# Redesigning a nanobody against a putative pre-16S rRNA nuclease

The target is a putative pre-16S rRNA nuclease from Eubacteriales; the sequence used may be only one domain of it. The binder is a nanobody of 117 residues, numbered here sequentially along the chain. Every structure and every outcome below is a computer model's prediction of binding, and nothing was measured.

Target sequence: MKIMSVDYGDRRTGIALSDIRGILASPLTVIKESYQPKLAKEIVSLAVDNDVKTVVIGLPRNMDGSYGYRCDECKSLGEAISNINAELNICFEDERLTTVIAHNVLSENNVRGKKRKDTVDAVSAVMILQSYLDKNK

Starting binder sequence: EVQLVESGGGLVQPGGSLRLSCAASGGSSGPYDWGWFRQAPGKEREFVAAIFPRWGLTAYADSVKGRFTISADNSKNTAYLQMNSLKPEDTAVYYCAKILGNEPSDWGQGTLVTVSS

Structure prediction before any mutation:
């Protein structure tokens, strides 16, 4: 079964997908949706279309130093997903440095502007998922 | 059907460097998403590095970050893995793969890397 990761953001949410053996994380898409119930439906649809049984939601350390607010929203998204499809296993992964690393990677590859924002979310989702895969081998 | 051939493996001392190559032949031309994987004796194959050109993304396993660099040359249908600061723990058979539909496929035969004093 495949594993999906979600880098939940206010306006854009990055999605990455594992291979069937659970050794490789790769980017899938970025969902541009601010309304959480609709976002949850889109995530469930992607999960079903890709034979996903486990959804890993990143728990970011916010720029304002707050961990509780974004964590609560991530947990709320997990609950919304489960309410739509109770067969999906929801897990959470600590994102301590993933966003900083993603921006460094994009700066090294000269990705800037609007394209940079979309790419950062996909890169962050891949980093979340690869970290999860490496820990759970 | 794409055929992948790895090369560049060998014996090196700890702290040394090697550059692996993976050449693709047959199948459709085009920019590939590439992965490098390795398998140490008695262990399962594990992820090392991947490159996703259309996303501008390179990704690395935590154990190799800062030491290994994946790159690709689209004009030669070749991927590379530059391995620096090698450790005995890096000893393994290294495989390249094409990544299609989020799945590594078309595995090469592997090239042995041995890091030993």
């Amino acid at each position: 079964m495949k594993i999906m990761s979600v880098d939940y953001g206010d306006r854009r949410t990055g999605i990455a997908l594992s291979d069937i053996r659970g050794i490789l994380a790769s980017p899938l898409t970025v969902i541009k949706e601010s309304y959480q119930p609709k976002l949850a439906k889109e995530i469930v649809s992607l999960a079903v279309d890709n034979d996903v049984k486990t959804v890993v939601i990143g728990l970011p350390r916010n720029m304002d130093g707050s961990y509780g607010y974004r964590c609560d929203e991530c947990k709320s998204l997990g609950e919304a997903i489960s309410n739509i499809n109770a067969e999906l296993n929801i897990c959470f992964e600590d994102e301590r440095l993933t966003t900083v690393i993603a921006h460094n990677v994009l700066s090294e590859n000269n990705v800037r502007g609007k394209k940079r924002k979309d790419t950062v979310d996909a890169v962050s989702a891949v980093m979340i998922l690869q970290s999860y895969l490496d820990k759970n081998k | 059907e794409v055929q992948l051939v790895e090369s560049g493996g060998g014996l090196v001392q700890p702290g040394g460097s090697l550059r692996l190559s993976c050449a693709a032949s047959g199948g459709s031309s085009g920019p590939y998403d590439w992965g490098w994987f390795r398998q140490a004796p008695g262990k399962e194959r594990e992820f090392v590095a991947a490159i996703f050109p259309r996303w501008g993304l390179t990704a690395y396993a935590d154990s190799v970050k800062g030491r290994f660099t994946i790159s690709a040359d689209n004009s030669k249908n070749t991927a590379y893995l530059q391995m620096n600061s090698l450790k005995p723990e890096d000893t393994a058979v290294y495989y390249c793969a094409k990544i299609l539909g989020n799945e590594p496929s078309d595995w090469g035969q592997g090239t042995l890397v041995t890091v030993s004093s």

In the modelled complex, the starting design sat over a largely hydrophobic surface of the target, made of the strand residues Leu17 and Ser26 to Thr29, the loop from Asp19 to Leu24, and a helix containing Ala122, Val123 and Val126. From CDR2, the binder's Phe52 lay against Ser26 and Pro27, Trp55 covered Pro27, Leu28, Thr29 and Ala122, and Leu57 rested on Pro27, Val123 and Val126. From CDR3, Ile99 met Leu24, Asn102 touched Leu17 and hydrogen-bonded to Ser26 and to the backbone of Pro27, and Pro104 lay on Asp19 and Leu24. Glu103 formed a salt bridge with Lys2 and a hydrogen bond to the backbone of Ile20, although it also sat near the like-charged Asp19. Framework residues Phe37 and Phe47 added contacts around Leu24.

1. Variant Phe52→Thr + Glu103→Asp on the binder; predicted affinity decreased sharply relative to the current lead, which was still the starting design. Phe52 had covered Ser26 and Pro27, while Glu103 had bridged to Lys2. The model could not place the double mutant reliably, so its new contacts are unknown. Threonine is smaller and not aromatic, and aspartate keeps the charge on a shorter side chain; either change could plausibly have hurt, and this pair cannot separate them.

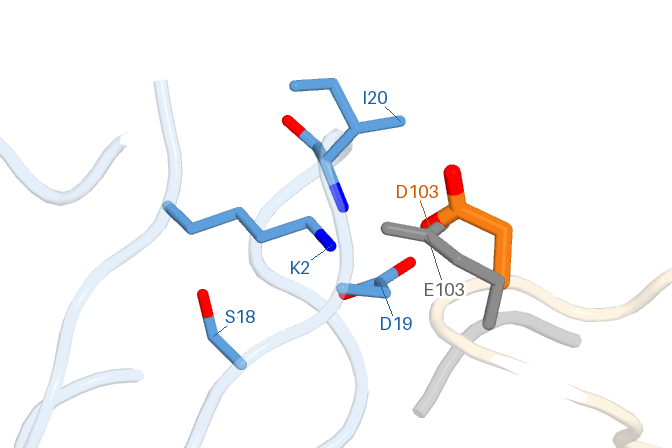
Glu103→Asp laid onto the earlier design's pose, with the old side chain in gray, the new one in orange and target residues Lys2, Ser18, Asp19 and Ile20 in blue. Dashes in these pictures mark polar contacts in a single prediction; the text counts only contacts that most of the models share.

2. Introducing Leu57→Met into the binder greatly decreased its predicted affinity for the target. Leu57, in CDR2, had rested on the target's Pro27, Val123 and Val126. No trustworthy pose emerged for the methionine version. Both side chains are hydrophobic, so loss of greasiness is not the explanation; the site may instead be sensitive to side-chain shape. The lead stayed as it was.

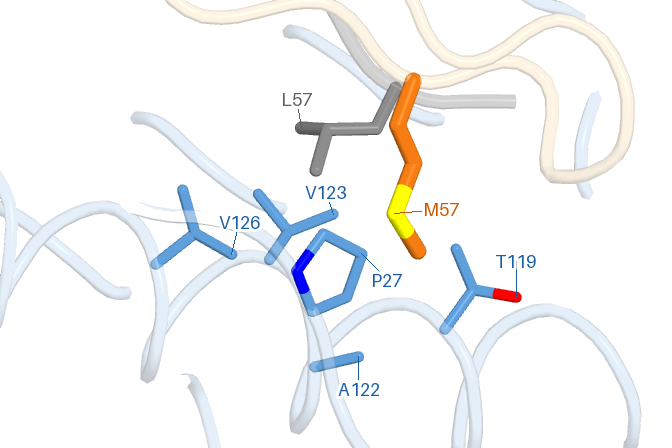
Leu57→Met laid onto the earlier design's pose, beside target residues Pro27, Thr119, Ala122, Val123 and Val126.

3. Tyr32→Ser + Gly101→Asn appears beneficial to binding, by a plain margin in the prediction. Tyr32, in CDR1, had no steady contact with the target, and neither did Ser32. Position 101, in CDR3, only grazed Lys2 before and after. The one recorded gain was next door, where the side chain of Asn102 added a hydrogen bond to the backbone of Ser26. That may have contributed, but the contacts do not show which mutation mattered. Both were carried forward into the new lead.

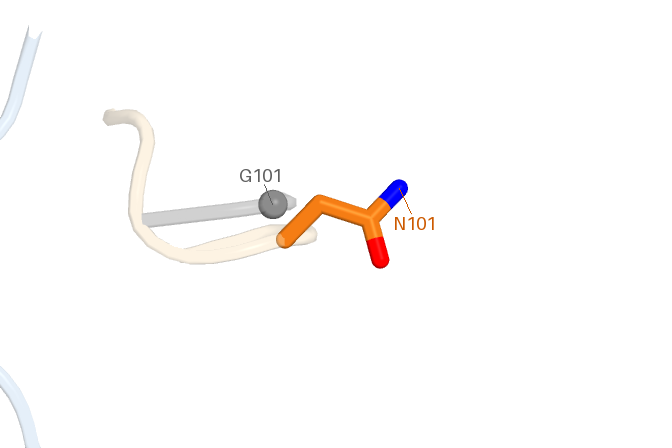
Gly101→Asn in the binder's CDR3, where no target residue is close enough to be drawn.

4. The Asn102→Pro variant was a drop: it was predicted to bind the target far worse. In the current lead, Asn102 touched Leu17 and hydrogen-bonded to Ser26 and to the backbones of Ser26 and Pro27. Proline's side chain cannot form such hydrogen bonds, which probably counted against it here. The model offered no dependable pose to check this, and Asn102 was retained.

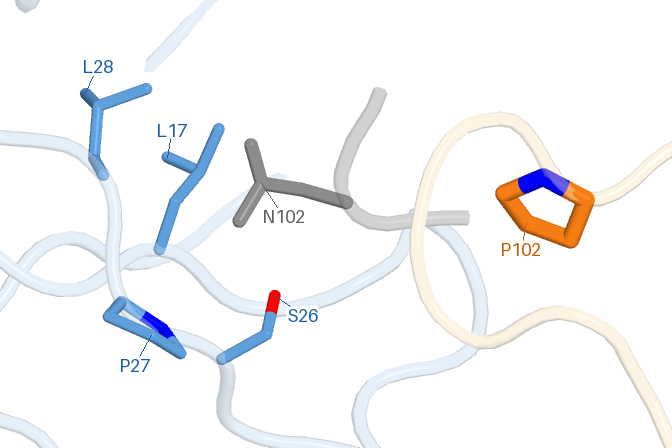
Asn102→Pro laid onto the earlier design's pose, near target residues Leu17, Ser26, Pro27 and Leu28.

5. Variant Ala50→Trp + Asn102→Trp on the binder; modelled affinity decreased heavily relative to the current lead. Ala50, in CDR2, had made only slight contact with Leu24, whereas Asn102 held its hydrogen bonds at Ser26 and Pro27. The pose of the new complex was too uncertain to interpret. Two large aromatic side chains in place of smaller ones may have been too bulky for this interface, but the pair does not reveal which did the harm.

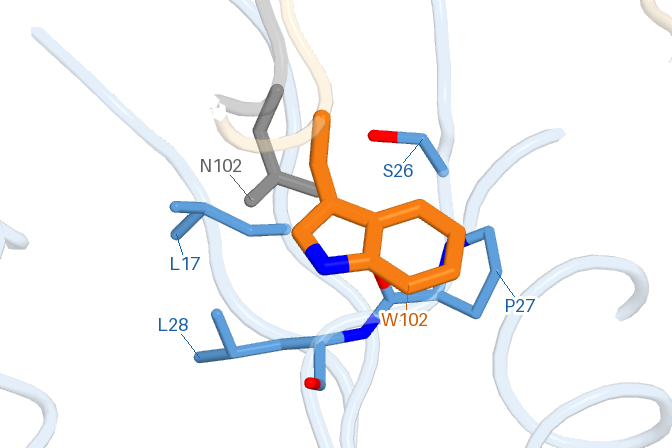
Asn102→Trp laid onto the earlier design's pose, near target residues Leu17, Ser26, Pro27 and Leu28.

6. Introducing Glu103→Leu into the binder greatly decreased its predicted affinity for the target. Glu103 had paired with Lys2, hydrogen-bonded to the backbone of Ile20 and lain against Asp19 and Ile20. Leucine is of broadly similar size but has no charge, so loss of the salt bridge is a likely reason. This was a single mutation, so the predicted loss belongs to position 103 itself. Glu103 stayed in the lead.

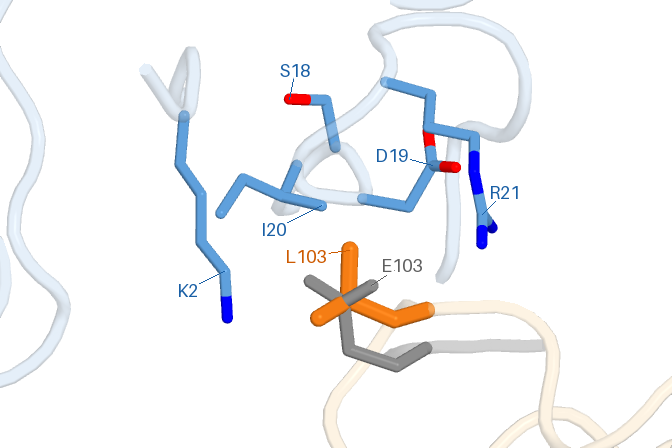
Glu103→Leu laid onto the earlier design's pose, with target residues Lys2, Ser18, Asp19, Ile20 and Arg21.

7. Ile99→Met appears strongly detrimental to binding in the model. Ile99, in CDR3, had a single listed partner, Leu24. Methionine is also hydrophobic, but longer and more flexible, so the spot may depend on side-chain shape as well as on greasiness. With no confident placement for the mutant, that remains an inference. The lead did not change.

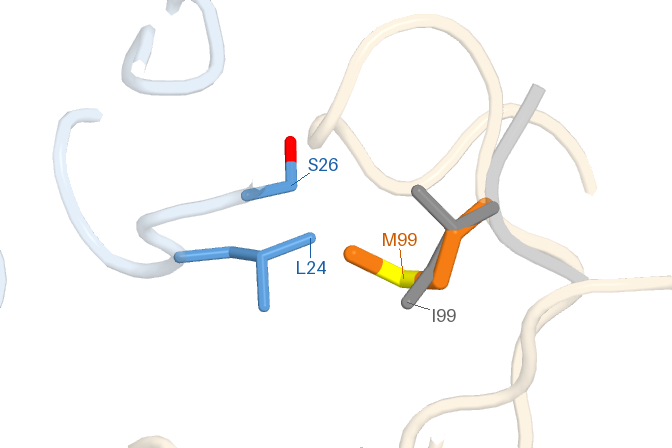
Ile99→Met laid onto the earlier design's pose, near target residues Leu24 and Ser26.

8. The Leu57→Arg + Glu103→Met variant was a drop, predicted to bind the target far worse. Leu57 had been in contact with Pro27, Val123 and Val126, and Glu103 with Lys2, Asp19 and Ile20. The model settled on no clear arrangement for the pair. Arginine brings charge to a hydrophobic patch, and methionine removes the charge that faced Lys2; both probably hurt, though their shares cannot be separated.

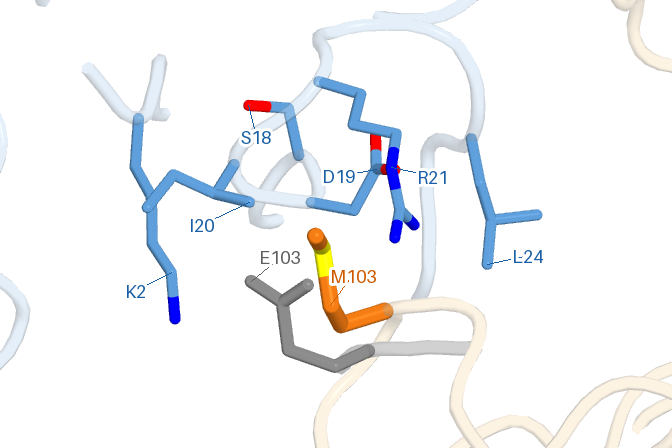
Glu103→Met laid onto the earlier design's pose, with target residues Lys2, Ser18, Asp19, Ile20, Arg21 and Leu24.

9. Variant Phe52→Val on the binder; predicted affinity decreased sharply relative to the current lead. Phe52 had covered Ser26 and Pro27. Valine is hydrophobic too, but smaller and without an aromatic ring, so it probably leaves part of that surface uncovered. Its modelled pose was not reliable enough to confirm this, and Phe52 remained.

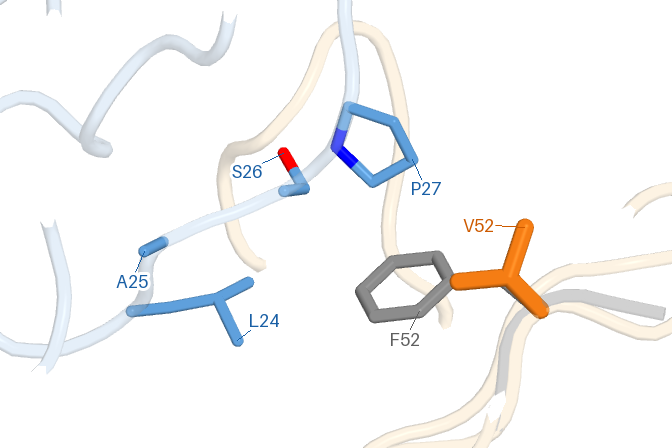
Phe52→Val laid onto the earlier design's pose, near target residues Leu24, Ala25, Ser26 and Pro27.

10. Introducing Gly56→Asp into the binder increased its predicted affinity for the target by a plain margin. Gly56, in CDR2, had made a hydrogen bond to Asn109 through its backbone. Asp56 lost that bond and came only marginally near Thr119, while the neighboring Trp55 lost its contact with Thr119. On paper these are losses, so the contacts do not explain the gain. Asp56 joined Ser32 and Asn101 in the new lead.

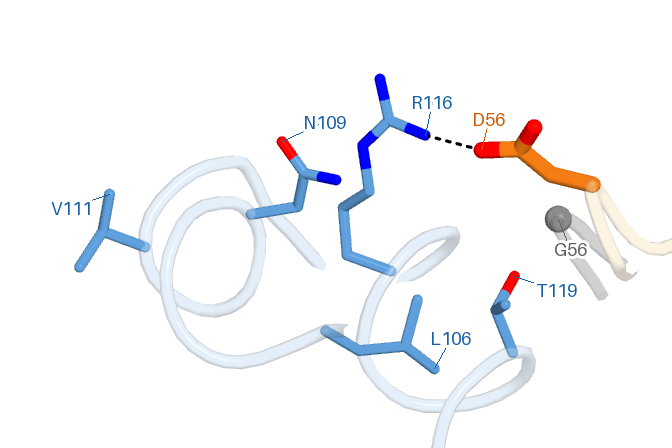
Gly56→Asp in CDR2, with target residues Leu106, Asn109, Val111, Arg116 and Thr119.

11. Ile99→His appears strongly detrimental to binding in the prediction. Ile99 had lain against Leu24, a purely hydrophobic partner. Histidine is more polar, which suits that neighbor poorly and is a reasonable explanation for the loss. The mutant had no well-defined pose, and Ile99 was kept.

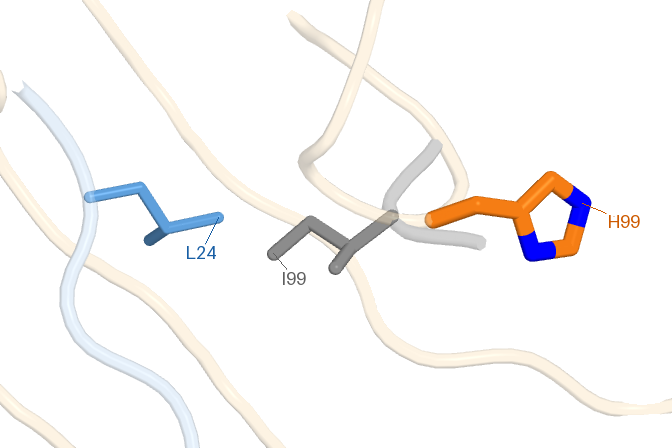
Ile99→His laid onto the earlier design's pose, near target residue Leu24.

12. The Arg54→Gly + Asn102→Pro variant was a drop, expected to bind the target far worse. Arg54, in CDR2, had no steady target contact, while Asn102 still held its hydrogen bonds at Ser26 and Pro27. Losing those bonds again seems the likelier cause, since Asn102→Pro had also failed alone in the earlier lead. The uncertain pose leaves the contribution of Arg54 open.

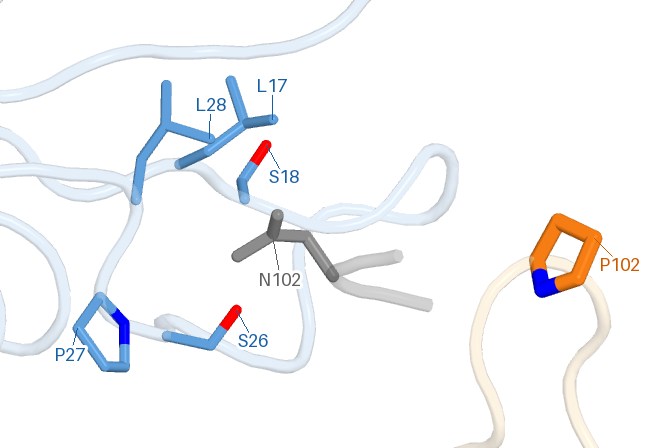
Asn102→Pro laid onto the earlier design's pose, with target residues Leu17, Ser18, Ser26, Pro27 and Leu28.

13. Variant Phe52→Ile + Leu57→Gly on the binder; computed affinity decreased sharply relative to the current lead. Phe52 had covered Ser26 and Pro27, and Leu57 had covered Pro27, Val123 and Val126. Isoleucine lacks the aromatic ring and glycine has no side chain beyond hydrogen, so hydrophobic cover was probably lost at both places. No firm pose was available, and the pair cannot apportion the damage.

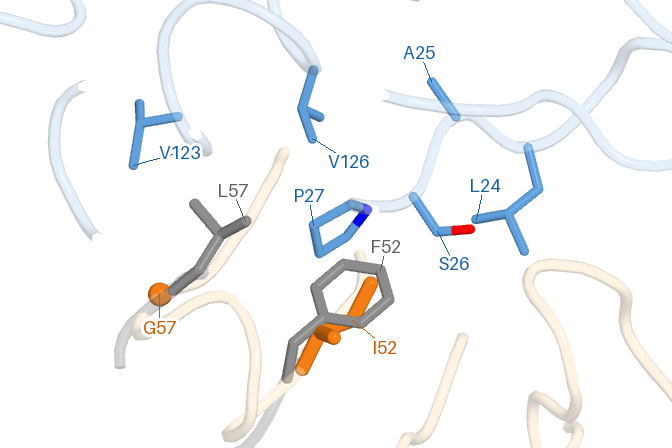
Leu57→Gly and Phe52→Ile laid onto the earlier design's pose, with target residues Leu24, Ala25, Ser26, Pro27, Val123 and Val126.

14. Introducing Asp56→Glu into the binder left its predicted affinity for the target about unchanged. Asp56 had only skimmed Thr119; Glu56 skimmed Val111 and Arg116 as well. The negative charge was preserved and the added contacts were slight, which fits a neutral result. With no gain to carry forward, the lead kept Asp56.

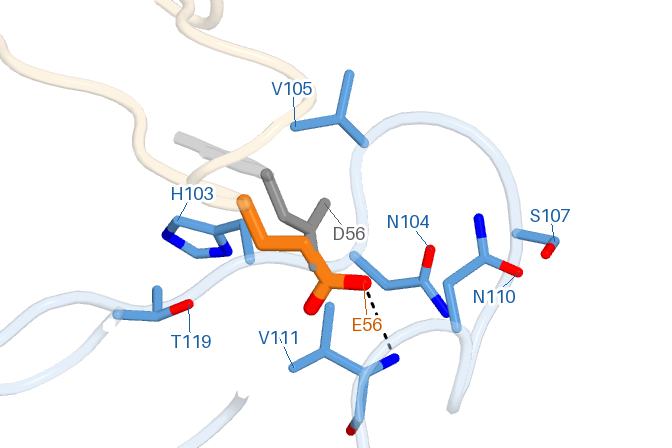
Asp56→Glu in CDR2, with target residues His103, Asn104, Val105, Ser107, Asn110, Val111 and Thr119.

15. Phe52→Tyr appears detrimental to binding, by a plain rather than a large margin in the model. Tyr52 kept the contacts with Ser26 and Pro27, and its side chain even gained a hydrogen bond to the backbone of Ala25. The listed contacts therefore do not explain the loss. One possibility is that the added polar hydroxyl carries a cost in this setting. Phe52 stayed in place.

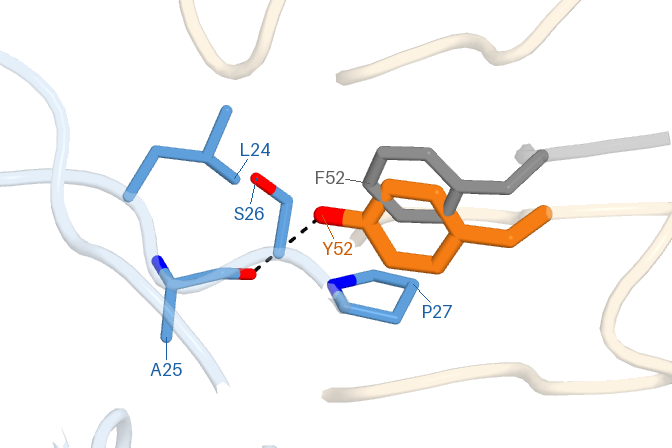
Phe52→Tyr in CDR2, with target residues Leu24, Ala25, Ser26 and Pro27.

16. The Asn102→Pro + Pro104→Ile variant was a keeper, predicted to bind the target far better. Pro102 kept the contact with Leu17 but gave up the hydrogen bonds at Ser26 and Pro27. Ile104 exchanged Pro104's contact with Asp19 for one with Ile23 and kept Leu24. The pose also shifted: Phe47 reached Val100, Trp55 regained Thr119, and the backbone of Asp56 bonded with that of Val105. Leu57 lost Pro27, while Asp62 moved away from the like-charged Asp134. Better hydrophobic cover from Ile104 may have helped, but Pro104→Ile was not tested alone. Both mutations entered the new lead, alongside Ser32, Asp56 and Asn101.

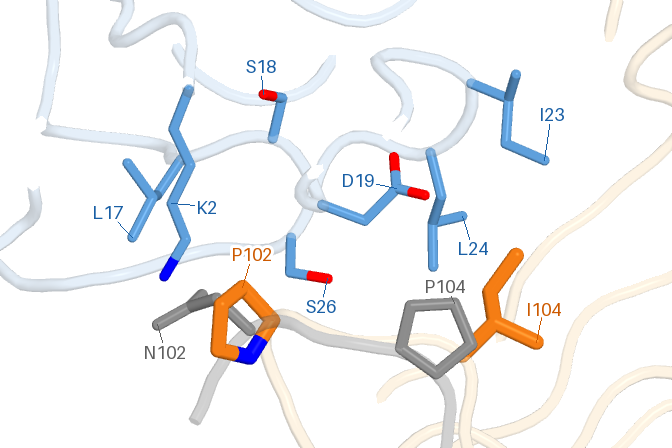
Asn102→Pro and Pro104→Ile in CDR3, with target residues Lys2, Leu17, Ser18, Asp19, Ile23, Leu24 and Ser26.

17. Variant Arg54→Gln + Glu103→His on the binder; predicted affinity decreased sharply relative to the current lead. Arg54 had only brushed Lys115 and Thr119, whereas Glu103 still held its salt bridge with Lys2 and its bond to the backbone of Ile20. Histidine lacks glutamate's negative charge, so losing the pairing with Lys2 is the likelier problem. The pose was unresolved, and a part for Arg54 cannot be excluded.

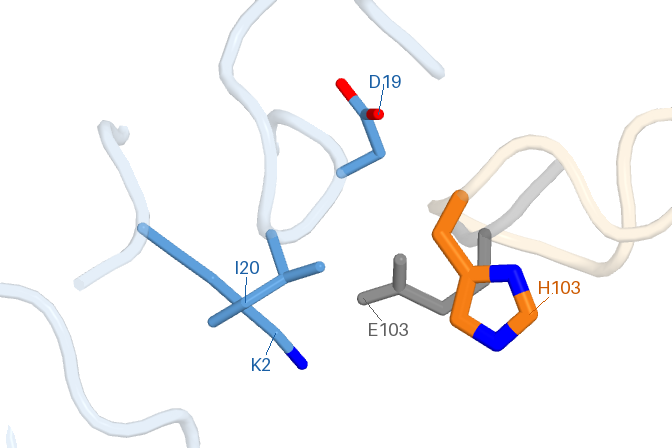
Glu103→His laid onto the earlier design's pose, with target residues Lys2, Asp19 and Ile20.

18. Introducing Trp55→Tyr into the binder greatly decreased its predicted affinity for the target. Trp55 had spread across Pro27, Leu28, Thr29, Thr119 and Ala122. Tyrosine is aromatic too, but smaller, and probably cannot cover as much of that surface. The model gave no dependable pose for it, and Trp55 was retained.

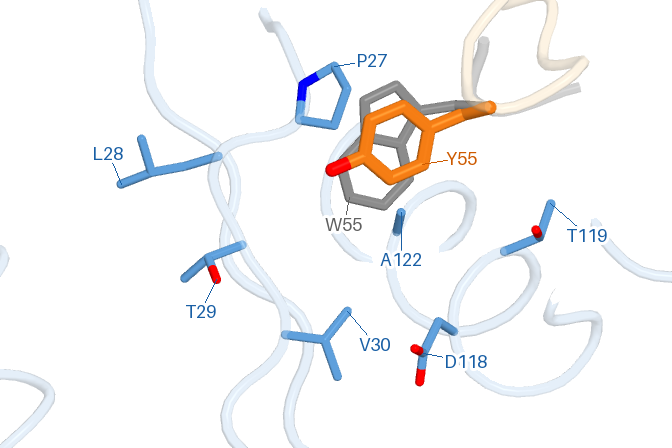
Trp55→Tyr in CDR2, with target residues Pro27, Leu28, Thr29, Val30, Asp118, Thr119 and Ala122.

The overall best was therefore the design carrying Tyr32→Ser, Gly56→Asp, Gly101→Asn, Asn102→Pro and Pro104→Ile, predicted to bind far better than the starting design.

Final binder sequence: EVQLVESGGGLVQPGGSLRLSCAASGGSSGPSDWGWFRQAPGKEREFVAAIFPRWDLTAYADSVKGRFTISADNSKNTAYLQMNSLKPEDTAVYYCAKILNPEISDWGQGTLVTVSS

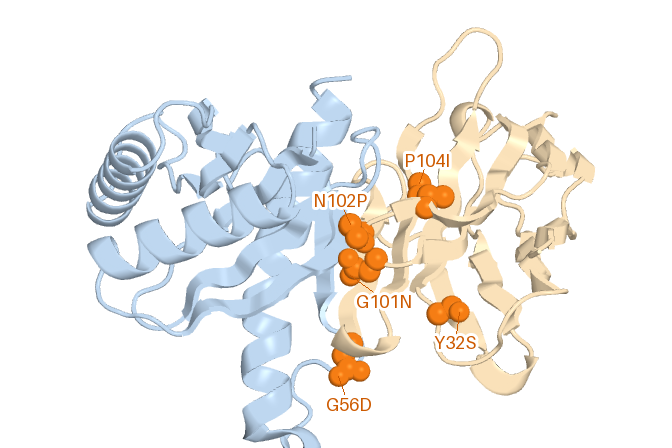
The whole final complex, with the target in pale blue, the binder in pale orange and the side chains that differ from the start as orange spheres.

What the predictions favor is a hydrophobic CDR2 and CDR3 surface with one well-placed negative charge. In CDR2, position 52 calls for phenylalanine: tyrosine was worse and valine much worse, and threonine and isoleucine failed in pairs. Position 55 favors tryptophan, whose broad ring system covers Pro27 to Thr29 and the neighboring helix. Position 57 favors leucine against Ala122, Val123 and Val126; even methionine failed there, and arginine and glycine fared no better in pairs. Position 56 accepts either acid, though why aspartate improved on glycine is unclear.

In CDR3, position 99 favors isoleucine against Leu24, over both methionine and histidine. Position 103 needs glutamate, to pair with Lys2 and bond to the backbone of Ile20. Leucine failed there alone, and aspartate, methionine and histidine failed in combinations, so the charge alone may not be enough without the reach. Positions 102 and 104 are best considered together: proline at 102 failed twice while Pro104 was present, but succeeded alongside Ile104, which lies on Ile23 and Leu24. Asparagine at 101 hydrogen-bonds to the backbone of Pro27 in the final model, although its own share of the earlier gain was never isolated.

The things to avoid are trimming the large aromatics, placing polar or charged groups against the hydrophobic patch, removing the negative charge opposite Lys2, and assuming that one hydrophobic residue can stand in for another.